# Fitting an antibody to an Aeromonas excisionase family protein

This site on an excisionase family protein from Aeromonas poses a mixed chemical problem. Its helices display hydrophobic and aromatic side chains among lysines, an arginine and glutamates, while a short loop exposes polar backbone. A binder, here an antibody Fv, must cover the greasy surface without stranding polar groups away from water.

Target sequence: MHQKVVVMERPSWVLPRVLGEMFGYTEKAISEKRKKGQLIEGVHYKLAPDGKYVYHWRRYEDWLTGTKN

Starting heavy and light variable domains: VH: QVQLVESGGGVVQPGRSLRLSCASSGFTFSSSNMHWVRQPPGKGLEWVAFITSYFGLQYYSDSVKGRFTISRDNSKNTVYLQMNSLRAEDTALYYCARHRVDFSGQRLYFYWGQGTLVTVSS VL: EIVLTQSPSSLSASVQDRVTITCRASQVINGELAWFQQKPGKAPKLLIYAADNLQSGVPSRFRGSGSGTDFTLTISSLQPEDFATYYCQQSQRVPRTFGGGTKVDIK

This is the structural model for those sequences.
Amino acid sequence: MHQKVVVMERPSWVLPRVLGEMFGYTEKAISEKRKKGQLIEGVHYKLAPDGKYVYHWRRYEDWLTGTKN
Amino acid sequence: QVQLVESGGGVVQPGRSLRLSCASSGFTFSSSNMHWVRQPPGKGLEWVAFITSYFGLQYYSDSVKGRFTISRDNSKNTVYLQMNSLRAEDTALYYCARHRVDFSGQRLYFYWGQGTLVTVSS
Amino acid sequence: EIVLTQSPSSLSASVQDRVTITCRASQVINGELAWFQQKPGKAPKLLIYAADNLQSGVPSRFRGSGSGTDFTLTISSLQPEDFATYYCQQSQRVPRTFGGGTKVDIK
């Protein structure tokens, strides 16, 4: 029963809905953090070629907890 | 309907350990984020701990970090709080809470249990 | 951590009064501020999330407002069932924190 703990298929970059599910935020709440300059482009989020924002969930966690400022 | 039932509270001496359980029904437990929130008698609310549905990431208030451990067992629809090195200031009614986001309407929900009382006294 | 200061700590009001409760944060919050109602012997109940979003099933006399560091819960016409203690909570950062509470009593 090991492989799920070391799931190498876990995406680093996730859509706002997935990020919101992870941490308990609405998509609007996440977009407001981006719009208000709380998150850094290229670090916490980026604009994908299809025009949708994607978020790095581990770096977002670091921001949320203040552990890697 | 959502139900959350806390158990495992009681009277213990300082320095001892206690394990709280929160059994749940009426929702998809494996996709829910879960919290412990405590309220000392006659006082306000204090957030204690949070465990995510995705990856089971664990977060704690500074007052309990290093002493308490939140965990979940999705097969039993249960969240736990292992409380070690208990102190008098840990005396409180301990609530379990379910935190859910409904993305179809971009709405946020919180559901609470009734609480289980922990008393730490010599 | 983000400290939330609620004002007043208690108030007395009559049915039909307009009641205003404030919550001030020690740091800027991007609207990640919730309001909970708690009656004696009961678990808290979510009223407002994300500063100004009314939770499903909560009467429209409740209104949340504010931004930055200053947030307000307003009850436009107080009803007998609204006598309770109200708490704000921020979820902008971990650890989550609550305000000290505001007790609303009948005059």

Every structure and binding outcome here comes from computation, not experiment. Residues are numbered sequentially along each chain, and antibody residues are marked heavy or light.

At the start, heavy Tyr54, Phe55 and Leu57 cover a patch around target Met22 and Phe23. Heavy CDR3 runs along target Gly24 to Glu27, and light CDR3 meets target Tyr25 and Trp63 to Thr65. Each variant is built from, and compared with, the best design so far, called the parent sequence.

## 1. Heavy Ser31Asp and light Val94Arg

With heavy Ser31Asp and light Val94Arg, computed binding goes down sharply. Heavy Ser31 only grazes target Glu21, whereas light Val94 rests against target Leu64 and Thr65 and shares a backbone hydrogen bond with that leucine. The variant cannot be placed reliably on the target. A long, charged arginine may suit the patch poorly, or the aspartate may repel the glutamate.

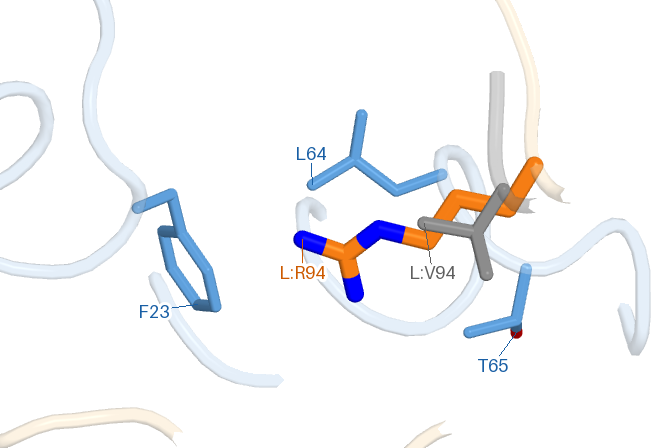
Light Val94Arg, with the old side chain gray, the new one orange, and target Phe23, Leu64 and Thr65 blue. These views use one predicted model apiece and draw its polar contacts as dashes; the text follows the consensus of the predictions, so the two can differ.

## 2. Light Arg93Lys and Val94Gly

Light Arg93Lys with Val94Gly is expected to be a much weaker binder. In the parent sequence, light Arg93 lies against target Trp63 and hydrogen-bonds to its backbone. No dependable structure emerges for the variant, but both swaps are suspect: lysine keeps the charge without the flat guanidinium group, and glycine removes the side chain covering target Leu64 and Thr65.

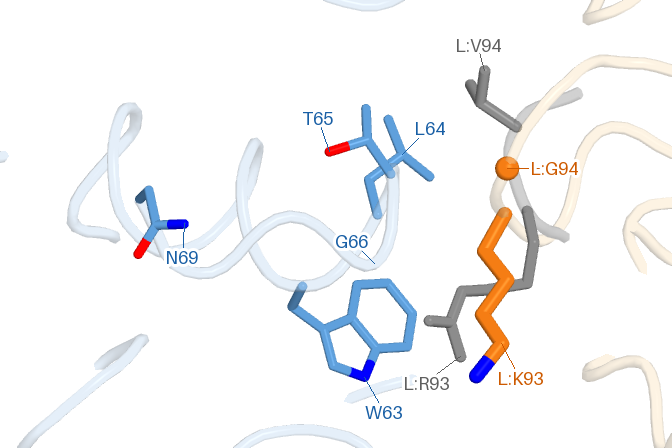
Light Arg93Lys and Val94Gly beside target Trp63, Leu64 and Thr65.

## 3. Heavy Thr28Asn and Asn33Phe, light Gln92His

Computed binding goes up with heavy Thr28Asn, heavy Asn33Phe and light Gln92His. Where heavy Asn33 merely brushes target Glu21, Met22, Phe23 and Gly24, phenylalanine settles against that stretch. Light His92 gives up the glutamine's hydrogen bond to target Gln38, stays on Trp63 and reaches Lys33. Nearby, light Asn30 loses its packing on target Lys36 and Gln38, and light Glu32 shifts from target Tyr25 to Ala29. Heavy position 28 makes no lasting contact either way.

Burial of the new phenyl ring is a plausible cause, though no swap is isolated. All three enter the parent sequence.

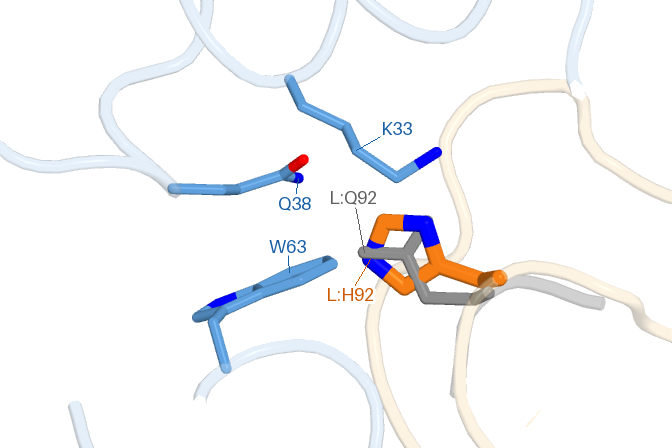
Light Gln92His among target Lys33, Gln38 and Trp63.

## 4. Heavy Phe33Ser and light Arg93Lys

Heavy Phe33Ser and light Arg93Lys send computed binding far down, leaving no trustworthy complex. Serine is probably too small to replace the ring against target Glu21 to Gly24, although the lysine may also disturb the contact with target Trp63.

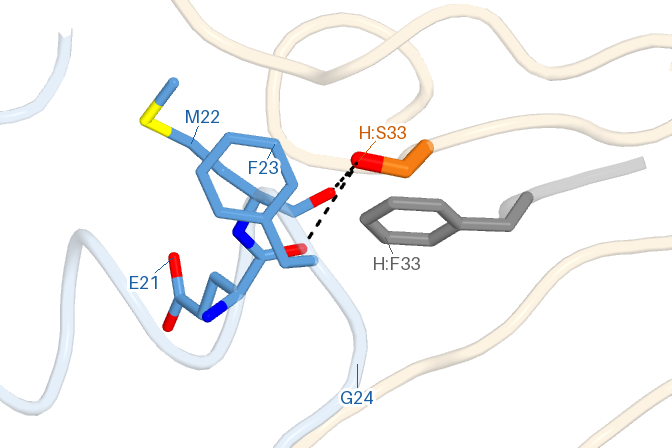
Heavy Phe33Ser facing target Glu21 to Gly24.

## 5. Heavy His99Arg, Val101Ala and Ser104Ile

A much weaker binder is expected from heavy His99Arg, Val101Ala and Ser104Ile. Heavy His99 normally hydrogen-bonds to the backbone of target Gly24, and heavy Val101 covers target Gly24 to Thr26, while heavy Ser104 is peripheral. The new arrangement is uncertain, but arginine could crowd this close approach and alanine could leave a gap.

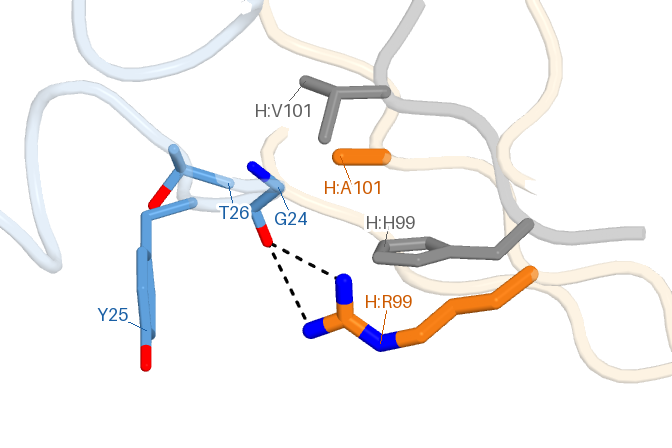
Heavy His99Arg and Val101Ala by target Gly24, Tyr25 and Thr26.

## 6. Heavy Phe33Met and Gly105Leu, light Glu32Pro

Combining heavy Phe33Met, heavy Gly105Leu and light Glu32Pro makes computed binding go down steeply. The swaps remove the aromatic ring, enlarge a glycine whose backbone bonds to that of target Glu27, and delete the carboxylate that forms a salt bridge with target Lys33. With three changes and no reliable structure, the blame cannot be divided.

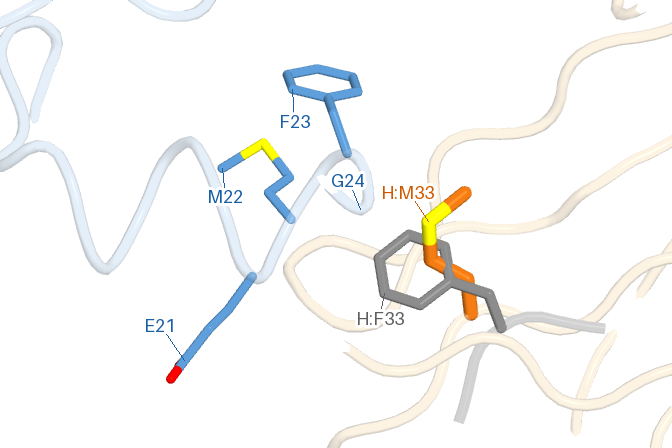
Heavy Phe33Met next to target Glu21 to Gly24.

## 7. Heavy Leu108Arg and light Ser91Arg

The variant carrying heavy Leu108Arg and light Ser91Arg is expected to be a far weaker binder. In the parent sequence, heavy Leu108 touches target Thr26, and the backbone of light Ser91 hydrogen-bonds to target Tyr25. No convincing fit is found, perhaps because bulky cations are hard to bury beside this loop.

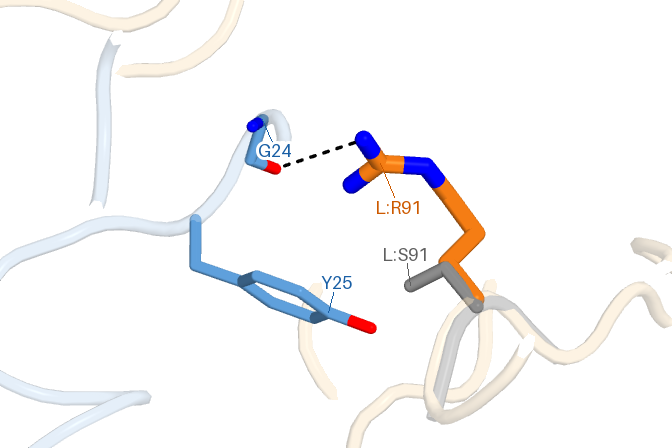
Light Ser91Arg near target Gly24 and Tyr25.

## 8. Light Arg93Asp

Light Arg93Asp alone drives computed binding far down. The arginine lies on target Trp63 and hydrogen-bonds to the backbone there and at Leu64. Aspartate is short and its side chain cannot donate to backbone carbonyls, a likely explanation even though the variant's geometry is unresolved.

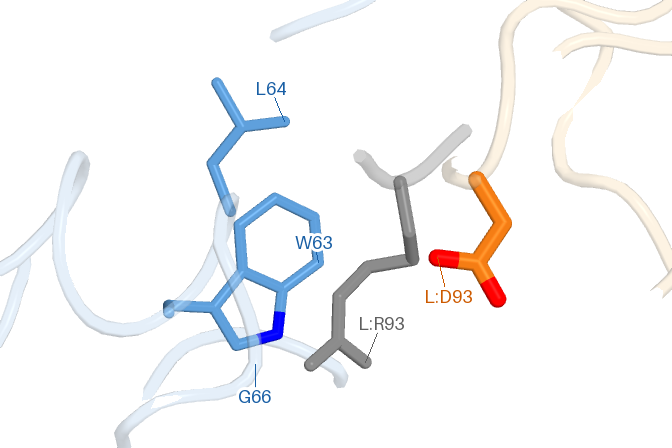
Light Arg93Asp with target Trp63, Leu64 and Gly66.

## 9. Heavy Gly105Phe

Heavy Gly105Phe is expected to be a stronger binder. The glycine's backbone hydrogen bond to target Glu27 disappears, and the new ring finds no stable partner. Its neighbours gain instead: heavy Phe103 against target Gly20 and Glu21, and heavy Gln106 against target Thr26. The benefit may therefore come through loop shape. The swap joins the parent sequence.

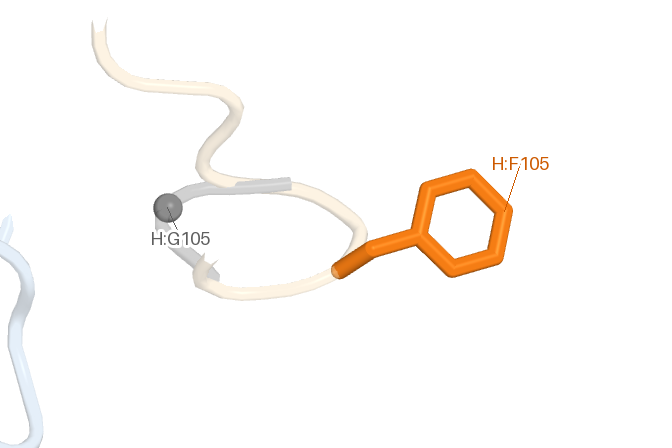
Heavy Gly105Phe, with the old binder overlaid on the new pose and no target residue near enough to draw.

## 10. Heavy Phe50Leu and Gln106Val, light Arg93Ser

Computed binding goes down greatly with heavy Phe50Leu, heavy Gln106Val and light Arg93Ser, and the complex is poorly defined. Heavy Phe50 only skims target Phe23, so polar losses seem the likelier cause. Valine cannot reproduce the glutamine's hydrogen bonds to the side chain and backbone of target Glu27, and serine lacks arginine's reach toward target Trp63.

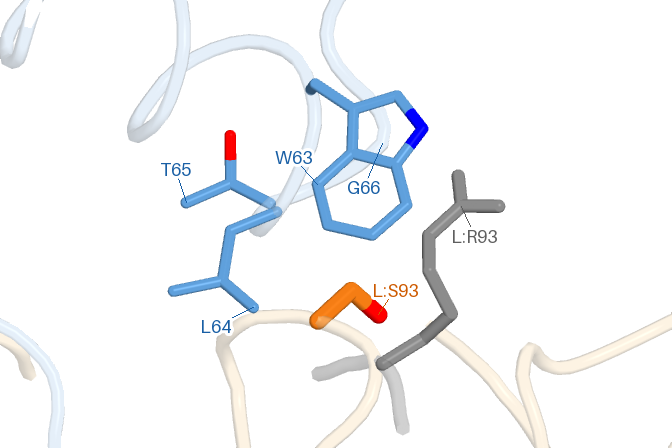
Light Arg93Ser alongside target Trp63 to Gly66.

## 11. Heavy Ser104Tyr

Heavy Ser104Tyr leaves computed binding essentially unchanged. Neither residue keeps contact with the target, so the added ring apparently has little to do. The parent sequence retains serine.

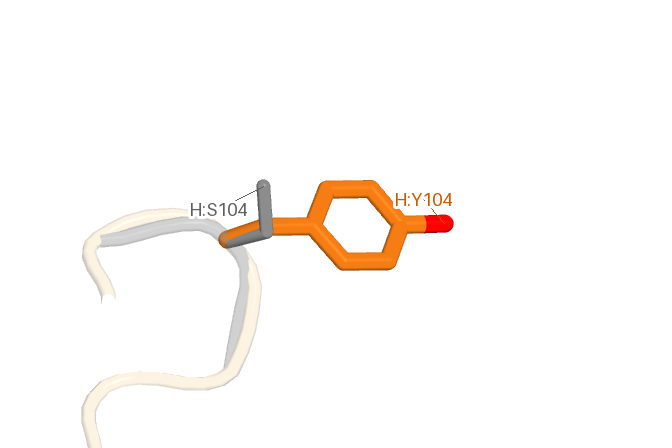
Heavy Ser104Tyr, with no target residue close enough to show.

## 12. Heavy Gln106Asp and light Ser91Ile

With heavy Gln106Asp and light Ser91Ile, computed binding goes up. The aspartate stays against target Thr26, drops the bond to the Glu27 side chain, and hydrogen-bonds to the backbone of both Glu27 and Lys28. These residues begin a helix, where free backbone NH groups typically welcome a carboxylate.

Light Ile91 keeps the backbone bond to target Tyr25, which now also bonds to light Arg96. Heavy Phe103 adds contact with target Glu27, and the backbone of light His92 bonds to target Lys33. Either swap could be responsible, and both are carried forward.

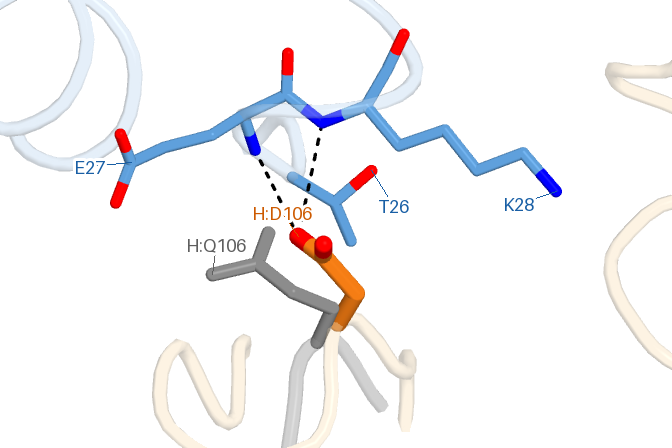
Heavy Gln106Asp at target Thr26, Glu27 and Lys28.

## 13. Light Arg96Lys

Light Arg96Lys is expected to be a much weaker binder. Lysine still hydrogen-bonds to target Tyr25, but the surroundings shift. Heavy Phe103 leaves target Glu27, light Asn30 trades its bond to target Gln38 for contact with Lys36, and light His92 trades packing on target Lys33 for bonds to Tyr25 and Gln38. These mixed changes do not clearly explain so large a loss.

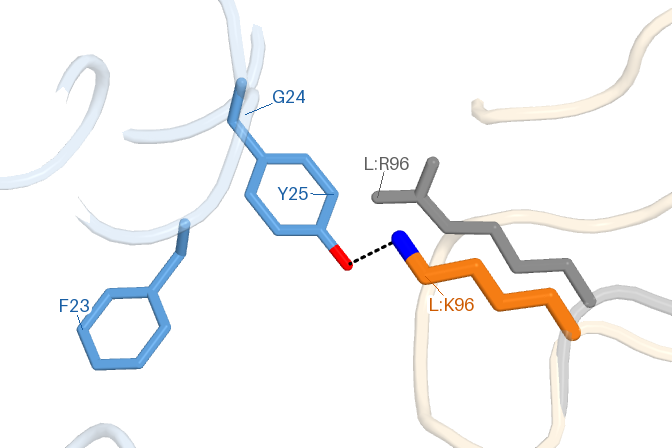
Light Arg96Lys beside target Phe23, Gly24 and Tyr25.

## 14. Heavy Tyr59Ser and Asp106Gly, light Arg93Glu

Heavy Tyr59Ser, heavy Asp106Gly and light Arg93Glu bring computed binding down severely, with no credible bound structure. Heavy Tyr59 ordinarily hydrogen-bonds to target Glu61 and leans on it and Thr65. Shrinking it, removing the carboxylate at the helix start and reversing the charge beside target Trp63 could each contribute.

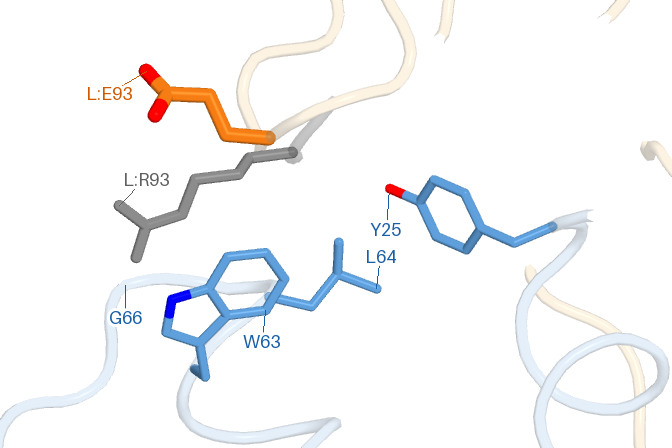
Light Arg93Glu with target Tyr25, Trp63, Leu64 and Gly66.

## 15. Heavy Phe33Tyr and Tyr59Phe

Pairing heavy Phe33Tyr with Tyr59Phe is expected to give a far weaker binder. Heavy Tyr33 gains a hydrogen bond to the backbone of target Glu21 but loses contact with Met22. Heavy Phe59 keeps its packing and adds target Phe23, yet cannot hydrogen-bond to Glu61. Heavy Phe103 also leaves target Glu27. Either the added or the deleted hydroxyl may be costly; a new hydrogen bond does not guarantee a net gain.

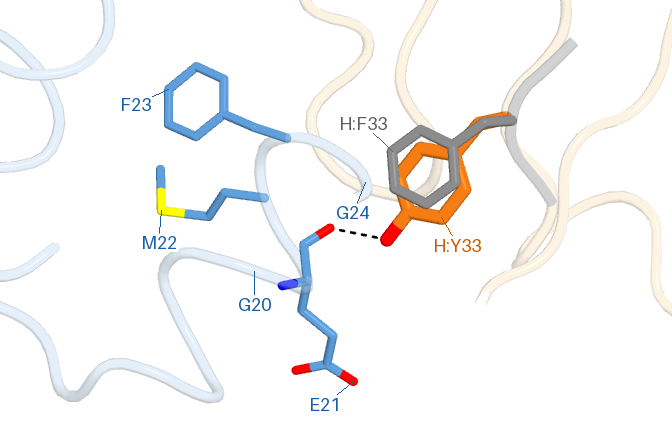
Heavy Phe33Tyr against target Gly20 to Gly24.

## 16. Heavy Phe33Leu, Tyr59Gly and Phe103Thr

Computed binding goes down with heavy Phe33Leu, Tyr59Gly and Phe103Thr. Leucine retains only target Phe23, glycine abandons target Glu61 and Thr65, and threonine replaces broad ring packing with a backbone hydrogen bond to target Arg17. Light His92 also loses its bond to target Lys33. Meanwhile, heavy Thr52 reaches target Met22 and Phe23, and heavy Tyr54 bonds to target Glu21, which may explain why the drop is milder than in variant 15.

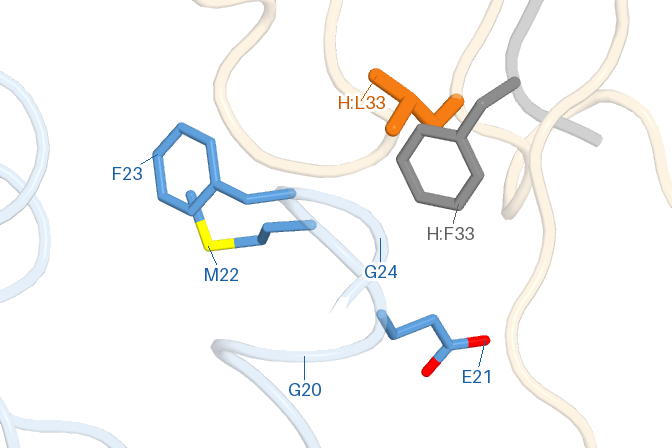
Heavy Phe33Leu facing target Gly20 to Gly24.

## 17. Heavy Leu57Met and Tyr59Phe, light Arg93Ser

Heavy Leu57Met, heavy Tyr59Phe and light Arg93Ser are expected to make a much weaker binder. Methionine adds contact with target Met22 and phenylalanine with target Phe23, but the hydrogen bond to target Glu61 is gone. Serine lets go of target Trp63 and only brushes Tyr25 and Leu64. Extra hydrophobic contact apparently cannot repay these losses.

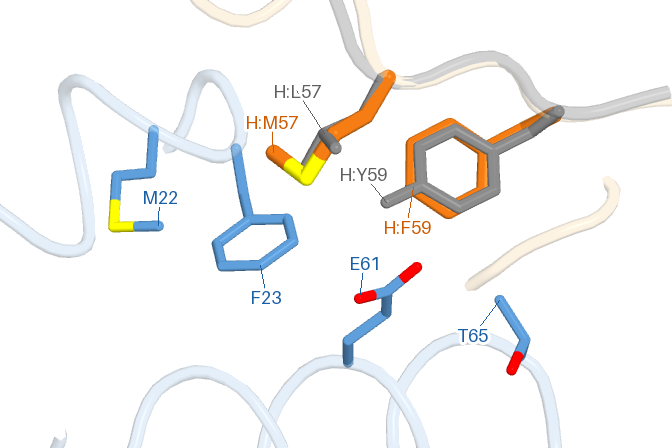
Heavy Tyr59Phe and Leu57Met among target Met22, Phe23, Glu61 and Thr65.

## What this target wants

The best design is variant 12, expected to be a far stronger binder than the start, with a confidently predicted interface. It carries heavy Thr28Asn, Asn33Phe, Gly105Phe and Gln106Asp, plus light Ser91Ile and Gln92His.

Final sequence: VH: QVQLVESGGGVVQPGRSLRLSCASSGFNFSSSFMHWVRQPPGKGLEWVAFITSYFGLQYYSDSVKGRFTISRDNSKNTVYLQMNSLRAEDTALYYCARHRVDFSFDRLYFYWGQGTLVTVSS VL: EIVLTQSPSSLSASVQDRVTITCRASQVINGELAWFQQKPGKAPKLLIYAADNLQSGVPSRFRGSGSGTDFTLTISSLQPEDFATYYCQQIHRVPRTFGGGTKVDIK

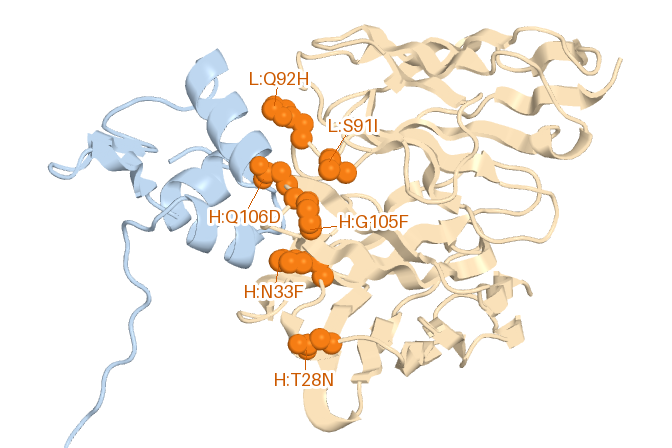
The final complex, with the target pale blue, the binder pale orange and side chains that differ from the start as orange spheres.

The predictions favor nonpolar cover over target Gly20 to Thr26: phenylalanines at heavy 33 and 103, supported by heavy Phe55, Leu57, Val101 and Leu108. They also favor phenylalanine at heavy 105, probably for its effect on the loop.

Around that cover, they favor partners for the target's backbone: histidine at heavy 99 for Gly24, aspartate at heavy 106 for Glu27 and Lys28, and arginine at light 93 for Trp63. Light Val94 covers target Leu64, heavy Tyr59 bonds to target Glu61, light Glu32 pairs with target Lys33, and light Arg96 bonds to target Tyr25.

The clearest swaps to avoid, each tested alone, are aspartate at light 93 and lysine at light 96. Combined swaps argue more tentatively against shrinking or hydroxylating heavy Phe33, removing the hydroxyl of heavy Tyr59, and putting arginine at heavy 99 or 108 or light 91 or 94.